# Substitutions in an antibody Fv against an Acinetobacter protein

The starting design is an antibody Fv modelled against a carboxypeptidase regulatory-like domain-containing protein from Acinetobacter. Every structure and outcome here is a prediction, with no experimental measurement behind it.

Target sequence, possibly one domain of the protein: MFCPRTPNQGFGRIKGNIKKMGQQYQYAKICCFDKASRLLLWEVSPTKNGAYHFRNIKEGVEYFIIAFDLNNQYNAVIQDNVVAK

Starting design: VH: QVQLVQSGAEVKKPGSSVKVSCRASGGTSNNYTISWVRQAPGQGLEWMGGIYIDDGTPHYAQKFQGRVTITADASTSTAYMELSSLRSEDTAVYYCARDRPHESGFFTNYNNGFGYWGQGTLVTVSS VL: AIRMTQSPSSVSASVGDRVTITCRASQSISFFLAWYQQKPGKAPKLLIYSASTLQSGVPSRFSGSGSGTDFTLTISSLQPEDFATYYCQQYLRRPFTFGPGTKVDIK

Backbone model:
């Protein structure tokens, strides 16, 4: 198991939302991976409103992110080609 | 459904300041960034900076650091861009813009180009 | 800052022509490139993001390709409504820079 210890040190952010059947949904985990090494860097939970936020992410680095449904009703979803803004 | 509505055109004298507003409506979250992009007459587009609406943290292009101040009022979903010490070369249309969502299944990421734009605000700096 | 260039600066073409616009970055930006269309007096409109992903509602005659430093926007069969200026933009790192634009005139 590879868990992140620290975020990349920068001023960028990776942000988004979790929805289930069109409604905001909090029961998820969102994992951010370094694209080049494929190492898990950071794991966050959404807020009660389904928002998720990776802070202090180094700009100019390529990531991919995976979202998992903690209630196991939806398959995990990957989004590739992610950069902090 | 997402709309960005900007304040009206302004005519300013050199040395003064201008403050442009951008009110966001629609959408299902306040977890977004408003960026400011300007375009001088007959010229290209230039990113000035932006602000994370959820906590009001601004970020600036180095070219504008010290002259531009970007703020937000979360209660009205409005971002503001103030440019000080105006010069004639600051004559431009000023746009606010917001990242497009990329939706995959039950989850969305907002790091994908400027999908929503305000109508633009012409600021003319002349004596 | 990452410098973006575009070629050509302008083009005149007939309805039905294939139009190709190139964009070059001063250093690798991987796939973090967007294309915008702007008509006079209007805000830019996003056409393509991630170099090749078509924005919802954009006609399929628009396509994008490339990675790294060299990118292409293609309009496969030019229509009268495609008269506009086209901008590329990198969003890998701040400051997010735009190309100088390519003006497409339809005869």
């Amino acid at each position: 198991m590879f868990c992140p210890r620290t975020p990349n040190q920068g001023f960028g952010r990776i942000k988004g939302n979790i929805k289930k059947m069109g409604q905001q949904y909090q029961y998820a985990k969102i994992c951010c991976f370094d694209k080049a090494s494929r190492l898990l860097l950071w794991e966050v939970s959404p807020t009660k409103n389904g928002a998720y936020h990776f802070r202090n992410i180094k700009e100019g680095v390529e990531y991919f992110i995976i979202a998992f449904d903690l209630n196991n009703q939806y398959n995990a979803v990957i989004q590739d080609n992610v950069v902090a803004k | 459904q997402v709309q960005l509505v900007q304040s009206g055109a302004e005519v300013k004298k050199p040395g003064s300041s201008v403050k442009v507003s951008c009110r966001a409506s629609g959408g299902t979250s306040n977890n977004y960034t408003i960026s400011w992009v300007r375009q001088a007459p007959g010229q290209g587009l230039e990113w000035m900076g932006g602000i994370y609406i959820d906590d009001g943290t601004p970020h600036y292009a180095q070219k504008f650091q010290g002259r531009v101040t970007i703020t937000a009022d979360a209660s009205t979903s409005t971002a503001y861009m103030e440019l000080s010490s105006l010069r004639s070369e600051d004559t431009a249309v000023y746009y606010c813009a917001r990242d497009r969502p990329h939706e995959s299944g039950f989850f969305t990421n907002y790091n994908n180009g400027f999908g929503y734009w305000g109508q633009g605000t012409l600021v003319t700096v002349s004596s | 800052a990452i410098r973006m260039t575009q070629s050509p600066s302008s083009v005149s073409a007939s309805v039905g022509d294939r139009v190709t616009i190139t964009c070059r970055a001063s250093q690798s930006i991987s796939f973090f490139l967007a294309w915008y269309q702007q008509k006079p007096g209007k805000a830019p409109k996003l056409l393509i993001y991630s170099a090749s992903t078509l924005q919802s509602g954009v006609p399929s005659r628009f396509s994008g390709s490339g990675s790294g430093t060299d990118f292409t926007l293609t309009i496969s069969s030019l229509q009268p409504e495609d008269f506009a200026t086209y901008y590329c933009q990198q969003y890998l790192r701040r400051p997010f820079t735009f190309g100088p634009g390519t003006k497409v005139d339809i005869k």

Numbering is sequential along each chain, not by an antibody scheme, and binder residues are marked heavy or light.

CDR-H3 pairs its backbone with the target strand carrying Lys15, Asn17 and Lys19, while heavy Phe106 and Phe107 settle against target Ile18, Ala67 and Val77. In CDR-H2, heavy Asp54 and Asp55 form salt bridges with target Arg13. The light chain covers target Glu59, Gly60 and Glu62, and both chains meet the target's last residue, Lys85.

## Heavy p.Phe106Leu

Does heavy p.Phe106Leu favour binding or disfavour it? It is predicted to disfavour it.

The CDR-H3 phenylalanine lies against target Ile18, Ala67, Phe68, Asp69, Tyr74 and Val77. Leucine keeps the backbone bond to target Lys19 but rests only against Lys20 and Tyr74, suggesting that this largely nonpolar patch needs the broader ring. The starting design remains the parent sequence.

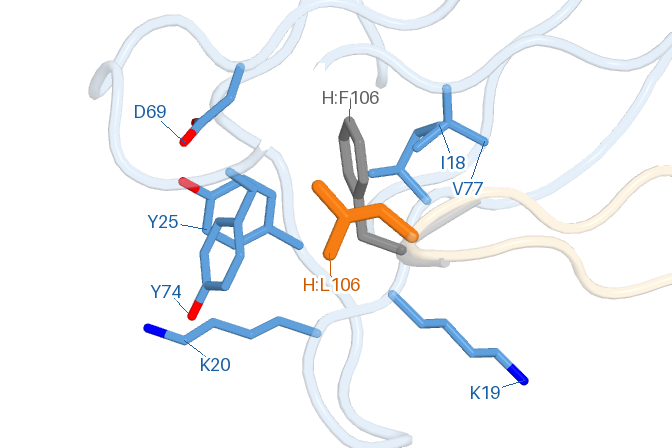
Heavy p.Phe106Leu near target Ile18, Tyr74 and Val77, with the old side chain gray, the new one orange and target residues blue. Only one of the repeated predictions is pictured each time, with dashes for its possible hydrogen bonds; the text follows the consensus of the predictions, so the two can differ.

## Light p.Tyr91Ile

Does light p.Tyr91Ile improve binding, or is it a liability? It is a predicted liability and is dropped.

The CDR-L3 tyrosine leans on target Val83 and Lys85, whereas isoleucine only grazes Val83. Neighbouring light Leu92 also loses its backbone bond to target Gly60. The shorter, branched side chain probably fills this space less well.

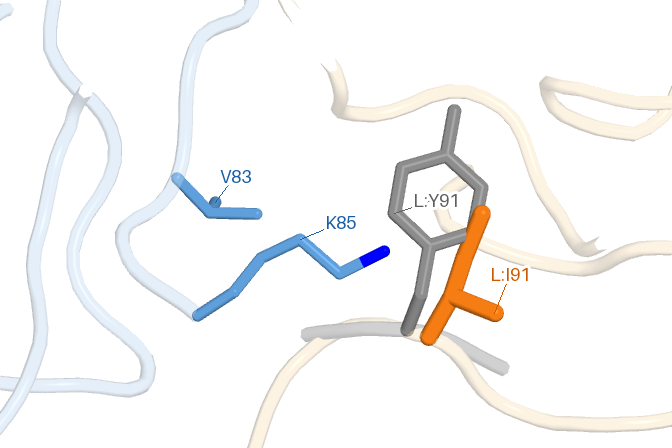
Light p.Tyr91Ile beside target Val83 and Lys85.

## Heavy p.Ser29Asn

Would heavy p.Ser29Asn hurt how this binder sticks to the target? No, no real effect is expected, and the parent sequence stays.

In CDR-H1, serine's hydrogen bond to target Asn17 disappears, as does the one from heavy Thr28 to target Lys19. Both seem dispensable, perhaps because water can replace them.

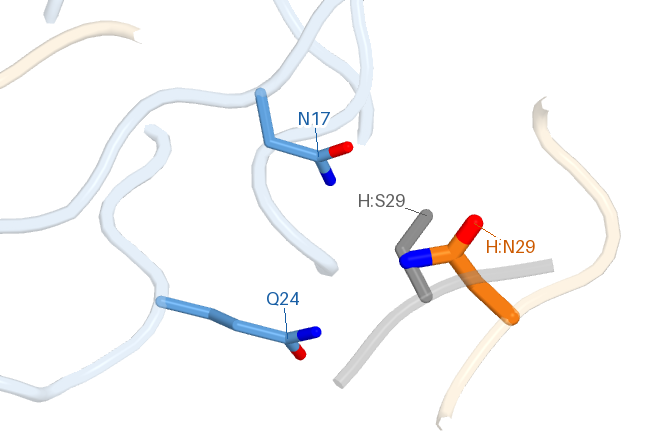
Heavy p.Ser29Asn beside target Asn17 and Gln24.

## Heavy p.Thr33Asp + light p.Phe31Thr

Is this a worse binder than the parent sequence after heavy p.Thr33Asp + light p.Phe31Thr? No, it is predicted to bind better, and both substitutions are carried forward.

Both original residues, in CDR-H1 and CDR-L1, hardly reach the target. Heavy Asp33 now forms a salt bridge with target Lys15, and light Thr31 hydrogen-bonds to target Asn81. Each supplies a matching polar partner, though their contributions cannot be separated.

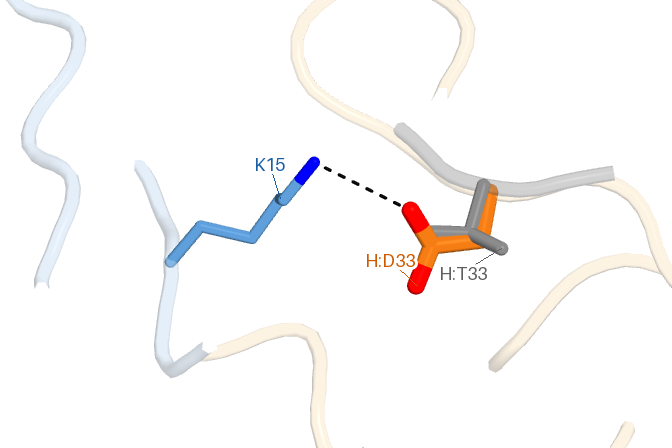
Heavy p.Thr33Asp beside target Lys15.

## Heavy p.Tyr52Asn + heavy p.Asn112His

What is the expected outcome of heavy p.Tyr52Asn + heavy p.Asn112His? Probably diminished binding, so neither is kept.

The CDR-H2 tyrosine lies along target Arg13 and Lys85 and bonds to the target backbone at Phe11 and Lys85; asparagine meets only target Lys15. In CDR-H3, histidine gives up a backbone bond to target Lys85. Heavy Asp54 also loses its salt bridges, so the cost may extend beyond the substituted positions.

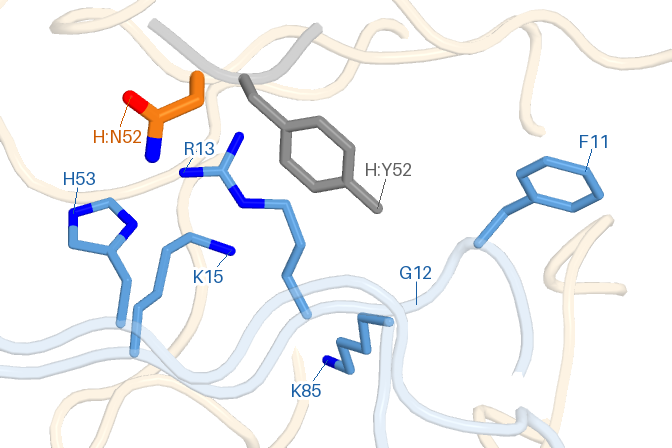
Heavy p.Tyr52Asn near target Phe11, Arg13, Lys15 and Lys85.

## Heavy p.Asp54Thr + heavy p.Asn111Tyr

Does heavy p.Asp54Thr + heavy p.Asn111Tyr favour binding or disfavour it? It strongly disfavours predicted binding and is discarded.

Heavy Asp54 pairs with target Arg13, Lys15 and Arg55, while uncharged threonine holds no lasting contact. In CDR-H3, tyrosine trades asparagine's bonds to the target backbone for contact with target Lys85, on which heavy Tyr52 loses its hold. The missing charge is a plausible cause, but the added bulk may contribute.

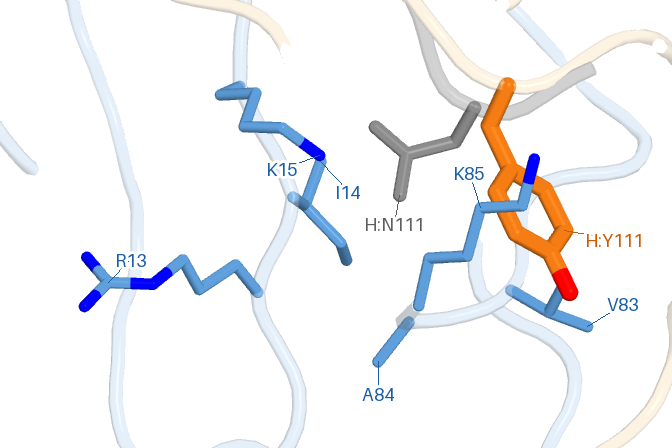
Heavy p.Asn111Tyr near target Arg13, Lys15, Val83 and Lys85.

## Heavy p.Asn109Thr + heavy p.Asn111Thr

Does heavy p.Asn109Thr + heavy p.Asn111Thr improve binding, or is it a liability? It improves modelled binding, and this variant becomes the parent sequence.

Heavy position 109 leaves target Ile65 and hydrogen-bonds to target Gln79. Heavy position 111 exchanges its bonds to the target backbone for contact with target Val82, and light Ser50 gains a bond to target Asn81. With both a hydroxyl and a methyl group, threonine may suit this mixed polar and nonpolar surface.

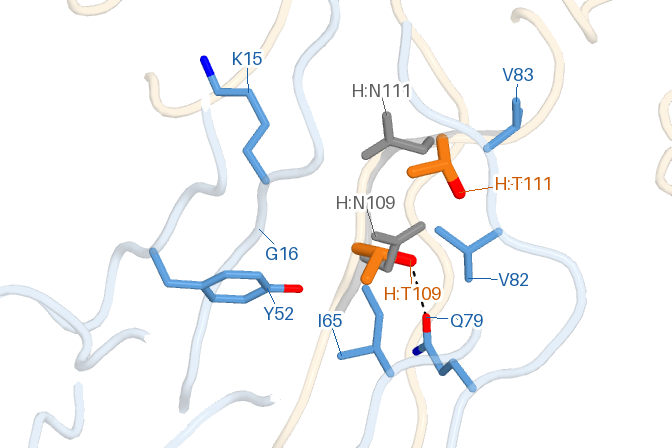
Heavy p.Asn109Thr + heavy p.Asn111Thr near target Ile65, Gln79 and Val82.

## Heavy p.Ser104Thr + light p.Phe96Tyr

Would heavy p.Ser104Thr + light p.Phe96Tyr hurt the binder's grip? No, little change is predicted, and neither is adopted.

Both substitutions are conservative. The CDR-H3 hydroxyl still bonds to target Gln79, and the CDR-L3 ring still rests against target Lys85.

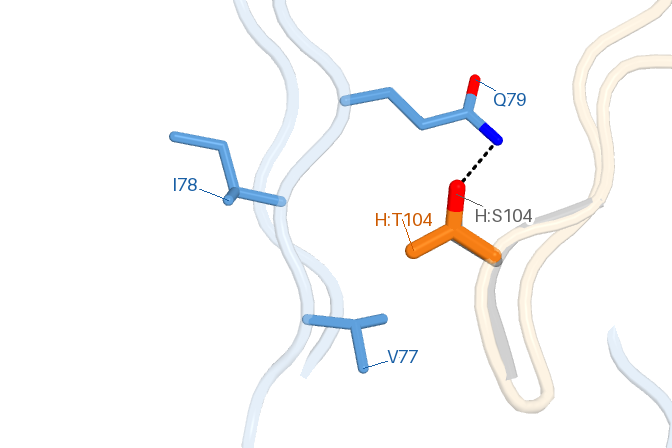
Heavy p.Ser104Thr beside target Val77, Ile78 and Gln79.

## Light p.Phe32Thr + light p.Tyr91Leu

Is the binder worse than the parent sequence after light p.Phe32Thr + light p.Tyr91Leu? Yes, it is computed to bind worse and is set aside.

Light Phe32 spans target Glu62, Asn81, Val82 and Val83, of which threonine retains only Val83. Leucine merely brushes that valine, and light Thr31 and Ser50 lose their bonds to target Asn81. Removing both rings probably leaves this surface poorly covered.

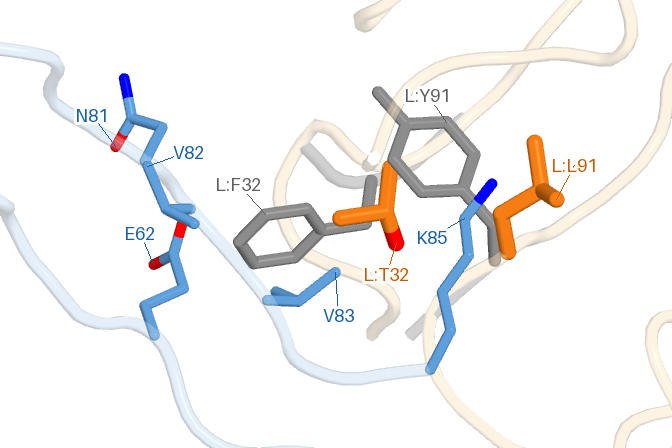
Light p.Phe32Thr + light p.Tyr91Leu near target Glu62, Asn81, Val82 and Val83.

## Heavy p.Asp99Trp

What is the expected outcome of heavy p.Asp99Trp? Probably improved binding, and the substitution joins the parent sequence.

This CDR-H3 position gives up a salt bridge with target Lys85 but stays against it. A broad indole ring may suit lysine's long hydrocarbon stem and positive tip. The benefit could also be indirect, since heavy Thr109 gains a bond to target Tyr52 and heavy Tyr110 settles against target Lys15.

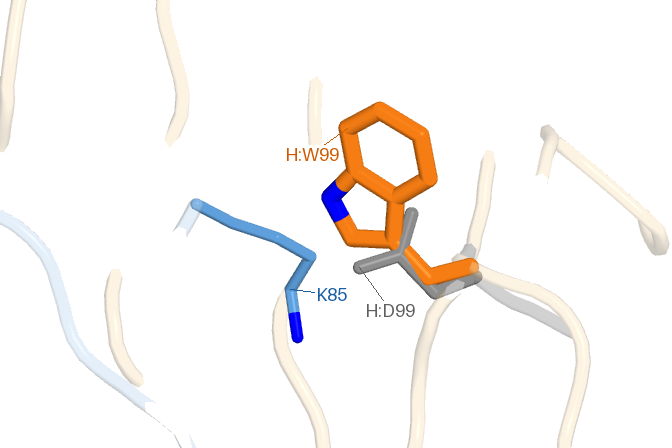
Heavy p.Asp99Trp beside target Lys85.

## Heavy p.Asp54Ser + heavy p.Trp99Glu

Does heavy p.Asp54Ser + heavy p.Trp99Glu favour binding or disfavour it? It is predicted to disfavour it, so the parent sequence stands.

Serine loses the salt bridges to target Arg13, Lys15 and Arg55. Glutamate pairs with target Lys15 and still contacts Lys85, but apparently cannot make up for losing both the CDR-H2 acid and the indole.

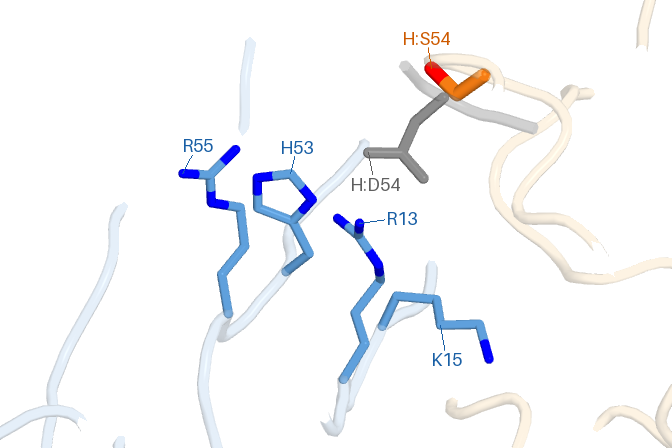
Heavy p.Asp54Ser near target Arg13, Lys15, His53 and Arg55.

## Heavy p.Thr28Tyr

Does heavy p.Thr28Tyr improve binding, or is it a liability? Neither; it is predicted to be neutral and is not kept.

Tyrosine loses threonine's hydrogen bond to target Lys19 but still lies against that lysine, again suggesting that this CDR-H1 bond matters little.

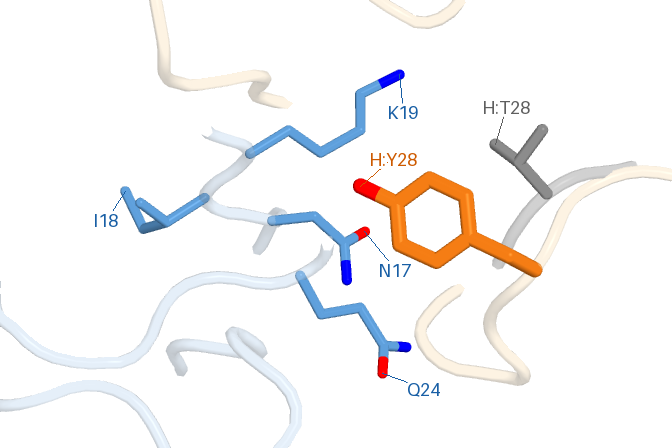
Heavy p.Thr28Tyr near target Asn17 and Lys19.

## Heavy p.Trp99Ser + light p.Ser30Tyr

Would heavy p.Trp99Ser + light p.Ser30Tyr hurt how the binder sticks? Yes, it is predicted to hurt, and both are dropped.

Serine offers target Lys85 a hydrogen bond in place of the indole's surface, while the CDR-L1 tyrosine gains contact with target Glu62. The result fits a preference for a large ring at heavy position 99, although this variant does not isolate it.

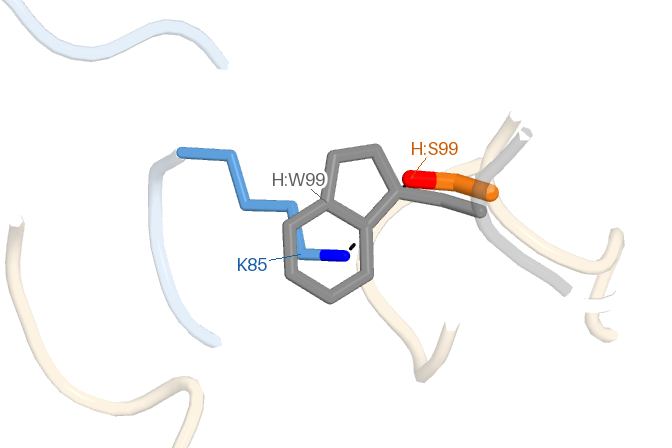
Heavy p.Trp99Ser beside target Lys85.

## Light p.Ser30Ile + light p.Tyr91Phe

Is this a worse binder than the parent sequence after light p.Ser30Ile + light p.Tyr91Phe? No, modelled binding is about the same, and neither is retained.

Before and after, these positions only skim the target, around Glu62 and Val83. Phenylalanine preserves the ring that isoleucine and leucine lack, hinting that shape matters more than the hydroxyl at light position 91.

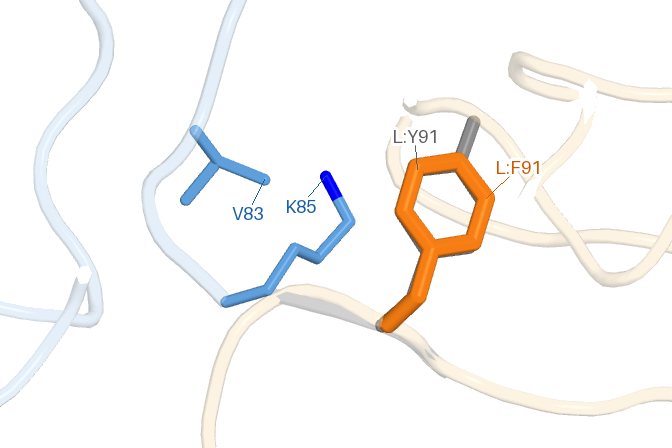
Light p.Tyr91Phe beside target Val83 and Lys85.

## Heavy p.Thr109Trp

What is the expected outcome of heavy p.Thr109Trp? Probably diminished binding, so threonine stays.

Tryptophan keeps a hydrogen bond to target Gln79 and reaches target Val82, but loses the bond to target Tyr52. CDR-H1 also loses contacts with target Asn17 and Ala51, so the bulk may shift the surrounding fit.

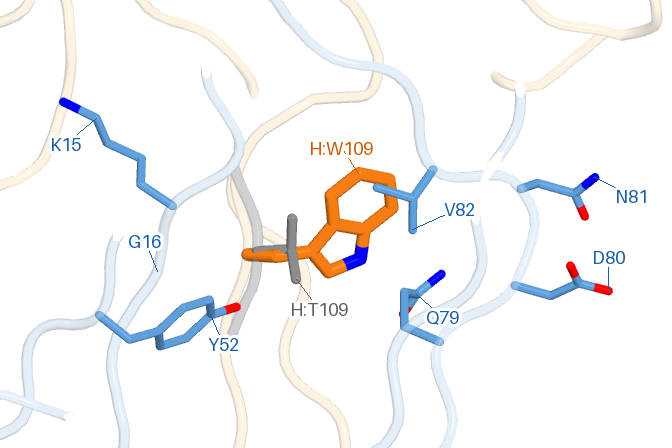
Heavy p.Thr109Trp near target Tyr52, Gln79 and Val82.

## Heavy p.Asn31Ile + heavy p.Tyr32Asn

Does heavy p.Asn31Ile + heavy p.Tyr32Asn favour binding or disfavour it? Neither, the prediction suggests, and the parent sequence is unchanged.

In CDR-H1, isoleucine loses hydrogen bonds to target Gly16 and His53 but nestles against target Lys15 and Ala51, possibly an even trade. Heavy Tyr32 has little contact to lose.

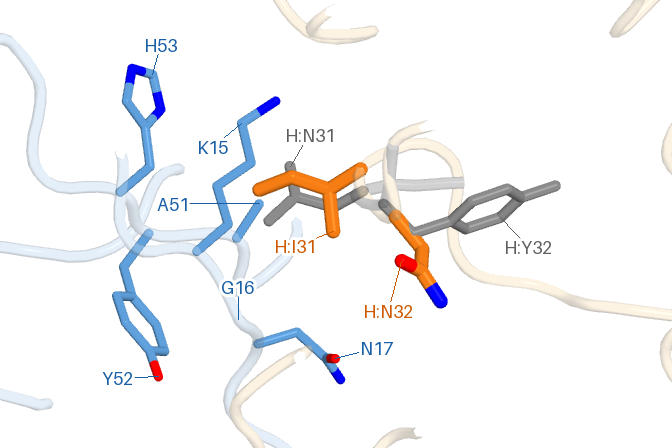
Heavy p.Asn31Ile + heavy p.Tyr32Asn near target Lys15, Gly16, Ala51 and His53.

## Heavy p.Asp54Glu + light p.Ser50Ala

Does heavy p.Asp54Glu + light p.Ser50Ala improve binding, or is it a liability? It is computed to be neutral and is not carried forward.

Glutamate keeps the salt bridges to target Arg13 and Lys15, though not Arg55, and alanine removes the CDR-L2 bond to target Asn81. Alongside the threonine and serine variants, this suggests that charge is what counts at heavy position 54.

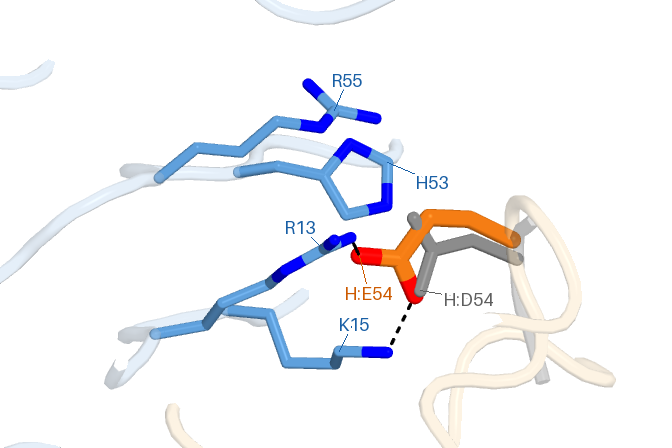
Heavy p.Asp54Glu near target Arg13, Lys15, His53 and Arg55.

## Heavy p.Tyr32Asp + light p.Phe32Tyr

Would heavy p.Tyr32Asp + light p.Phe32Tyr hurt binding? No, no real effect is expected, and neither is kept.

The heavy position goes from grazing target Lys15 to having no stable contact. The light ring keeps its footprint and adds a hydrogen bond to target Glu62, perhaps offset by the lost bond between light Leu92 and target Gly60.

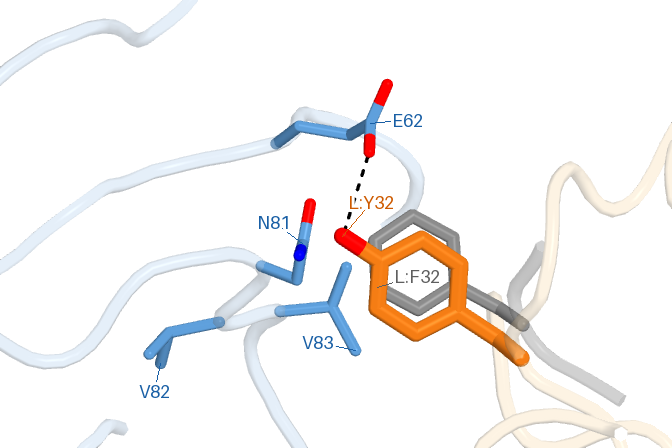
Light p.Phe32Tyr near target Glu62, Asn81 and Val83.

## What does this target want from a binder?

The best design carries heavy p.Thr33Asp + heavy p.Asp99Trp + heavy p.Asn109Thr + heavy p.Asn111Thr + light p.Phe31Thr. It is predicted to bind far better than the starting design, with a confidently modelled interface.

Final design: VH: QVQLVQSGAEVKKPGSSVKVSCRASGGTSNNYDISWVRQAPGQGLEWMGGIYIDDGTPHYAQKFQGRVTITADASTSTAYMELSSLRSEDTAVYYCARWRPHESGFFTTYTNGFGYWGQGTLVTVSS VL: AIRMTQSPSSVSASVGDRVTITCRASQSISTFLAWYQQKPGKAPKLLIYSASTLQSGVPSRFSGSGSGTDFTLTISSLQPEDFATYYCQQYLRRPFTFGPGTKVDIK

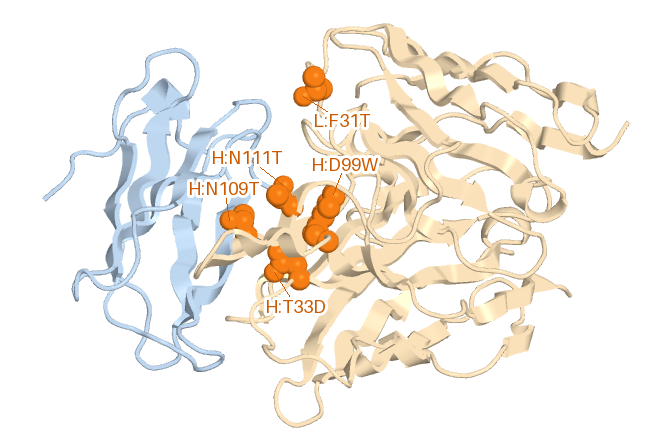
The final complex, with the target pale blue, the binder pale orange and side chains that differ from the start as orange spheres.

The predictions favour a CDR-H3 that pairs with the target strand from Lys15 to Lys19 and sets heavy Phe106 and Phe107 on the adjoining nonpolar patch. They favour acids at heavy positions 33 and 54, facing the target's basic cluster of Arg13, Lys15 and Arg55, and tryptophan at heavy position 99 against target Lys85.

They also favour rings at heavy position 52 and light positions 32 and 91, and threonines at heavy positions 109 and 111 and light position 31, near target Gln79 to Val82. Much of the evidence for these rings, threonines and acids comes from paired substitutions, so individual credit is uncertain.

Heavy positions 28, 29, 31 and 32 appear tolerant. The changes to avoid, by these predictions, are neutralising heavy position 54, replacing the favoured rings with smaller side chains, and crowding heavy position 109.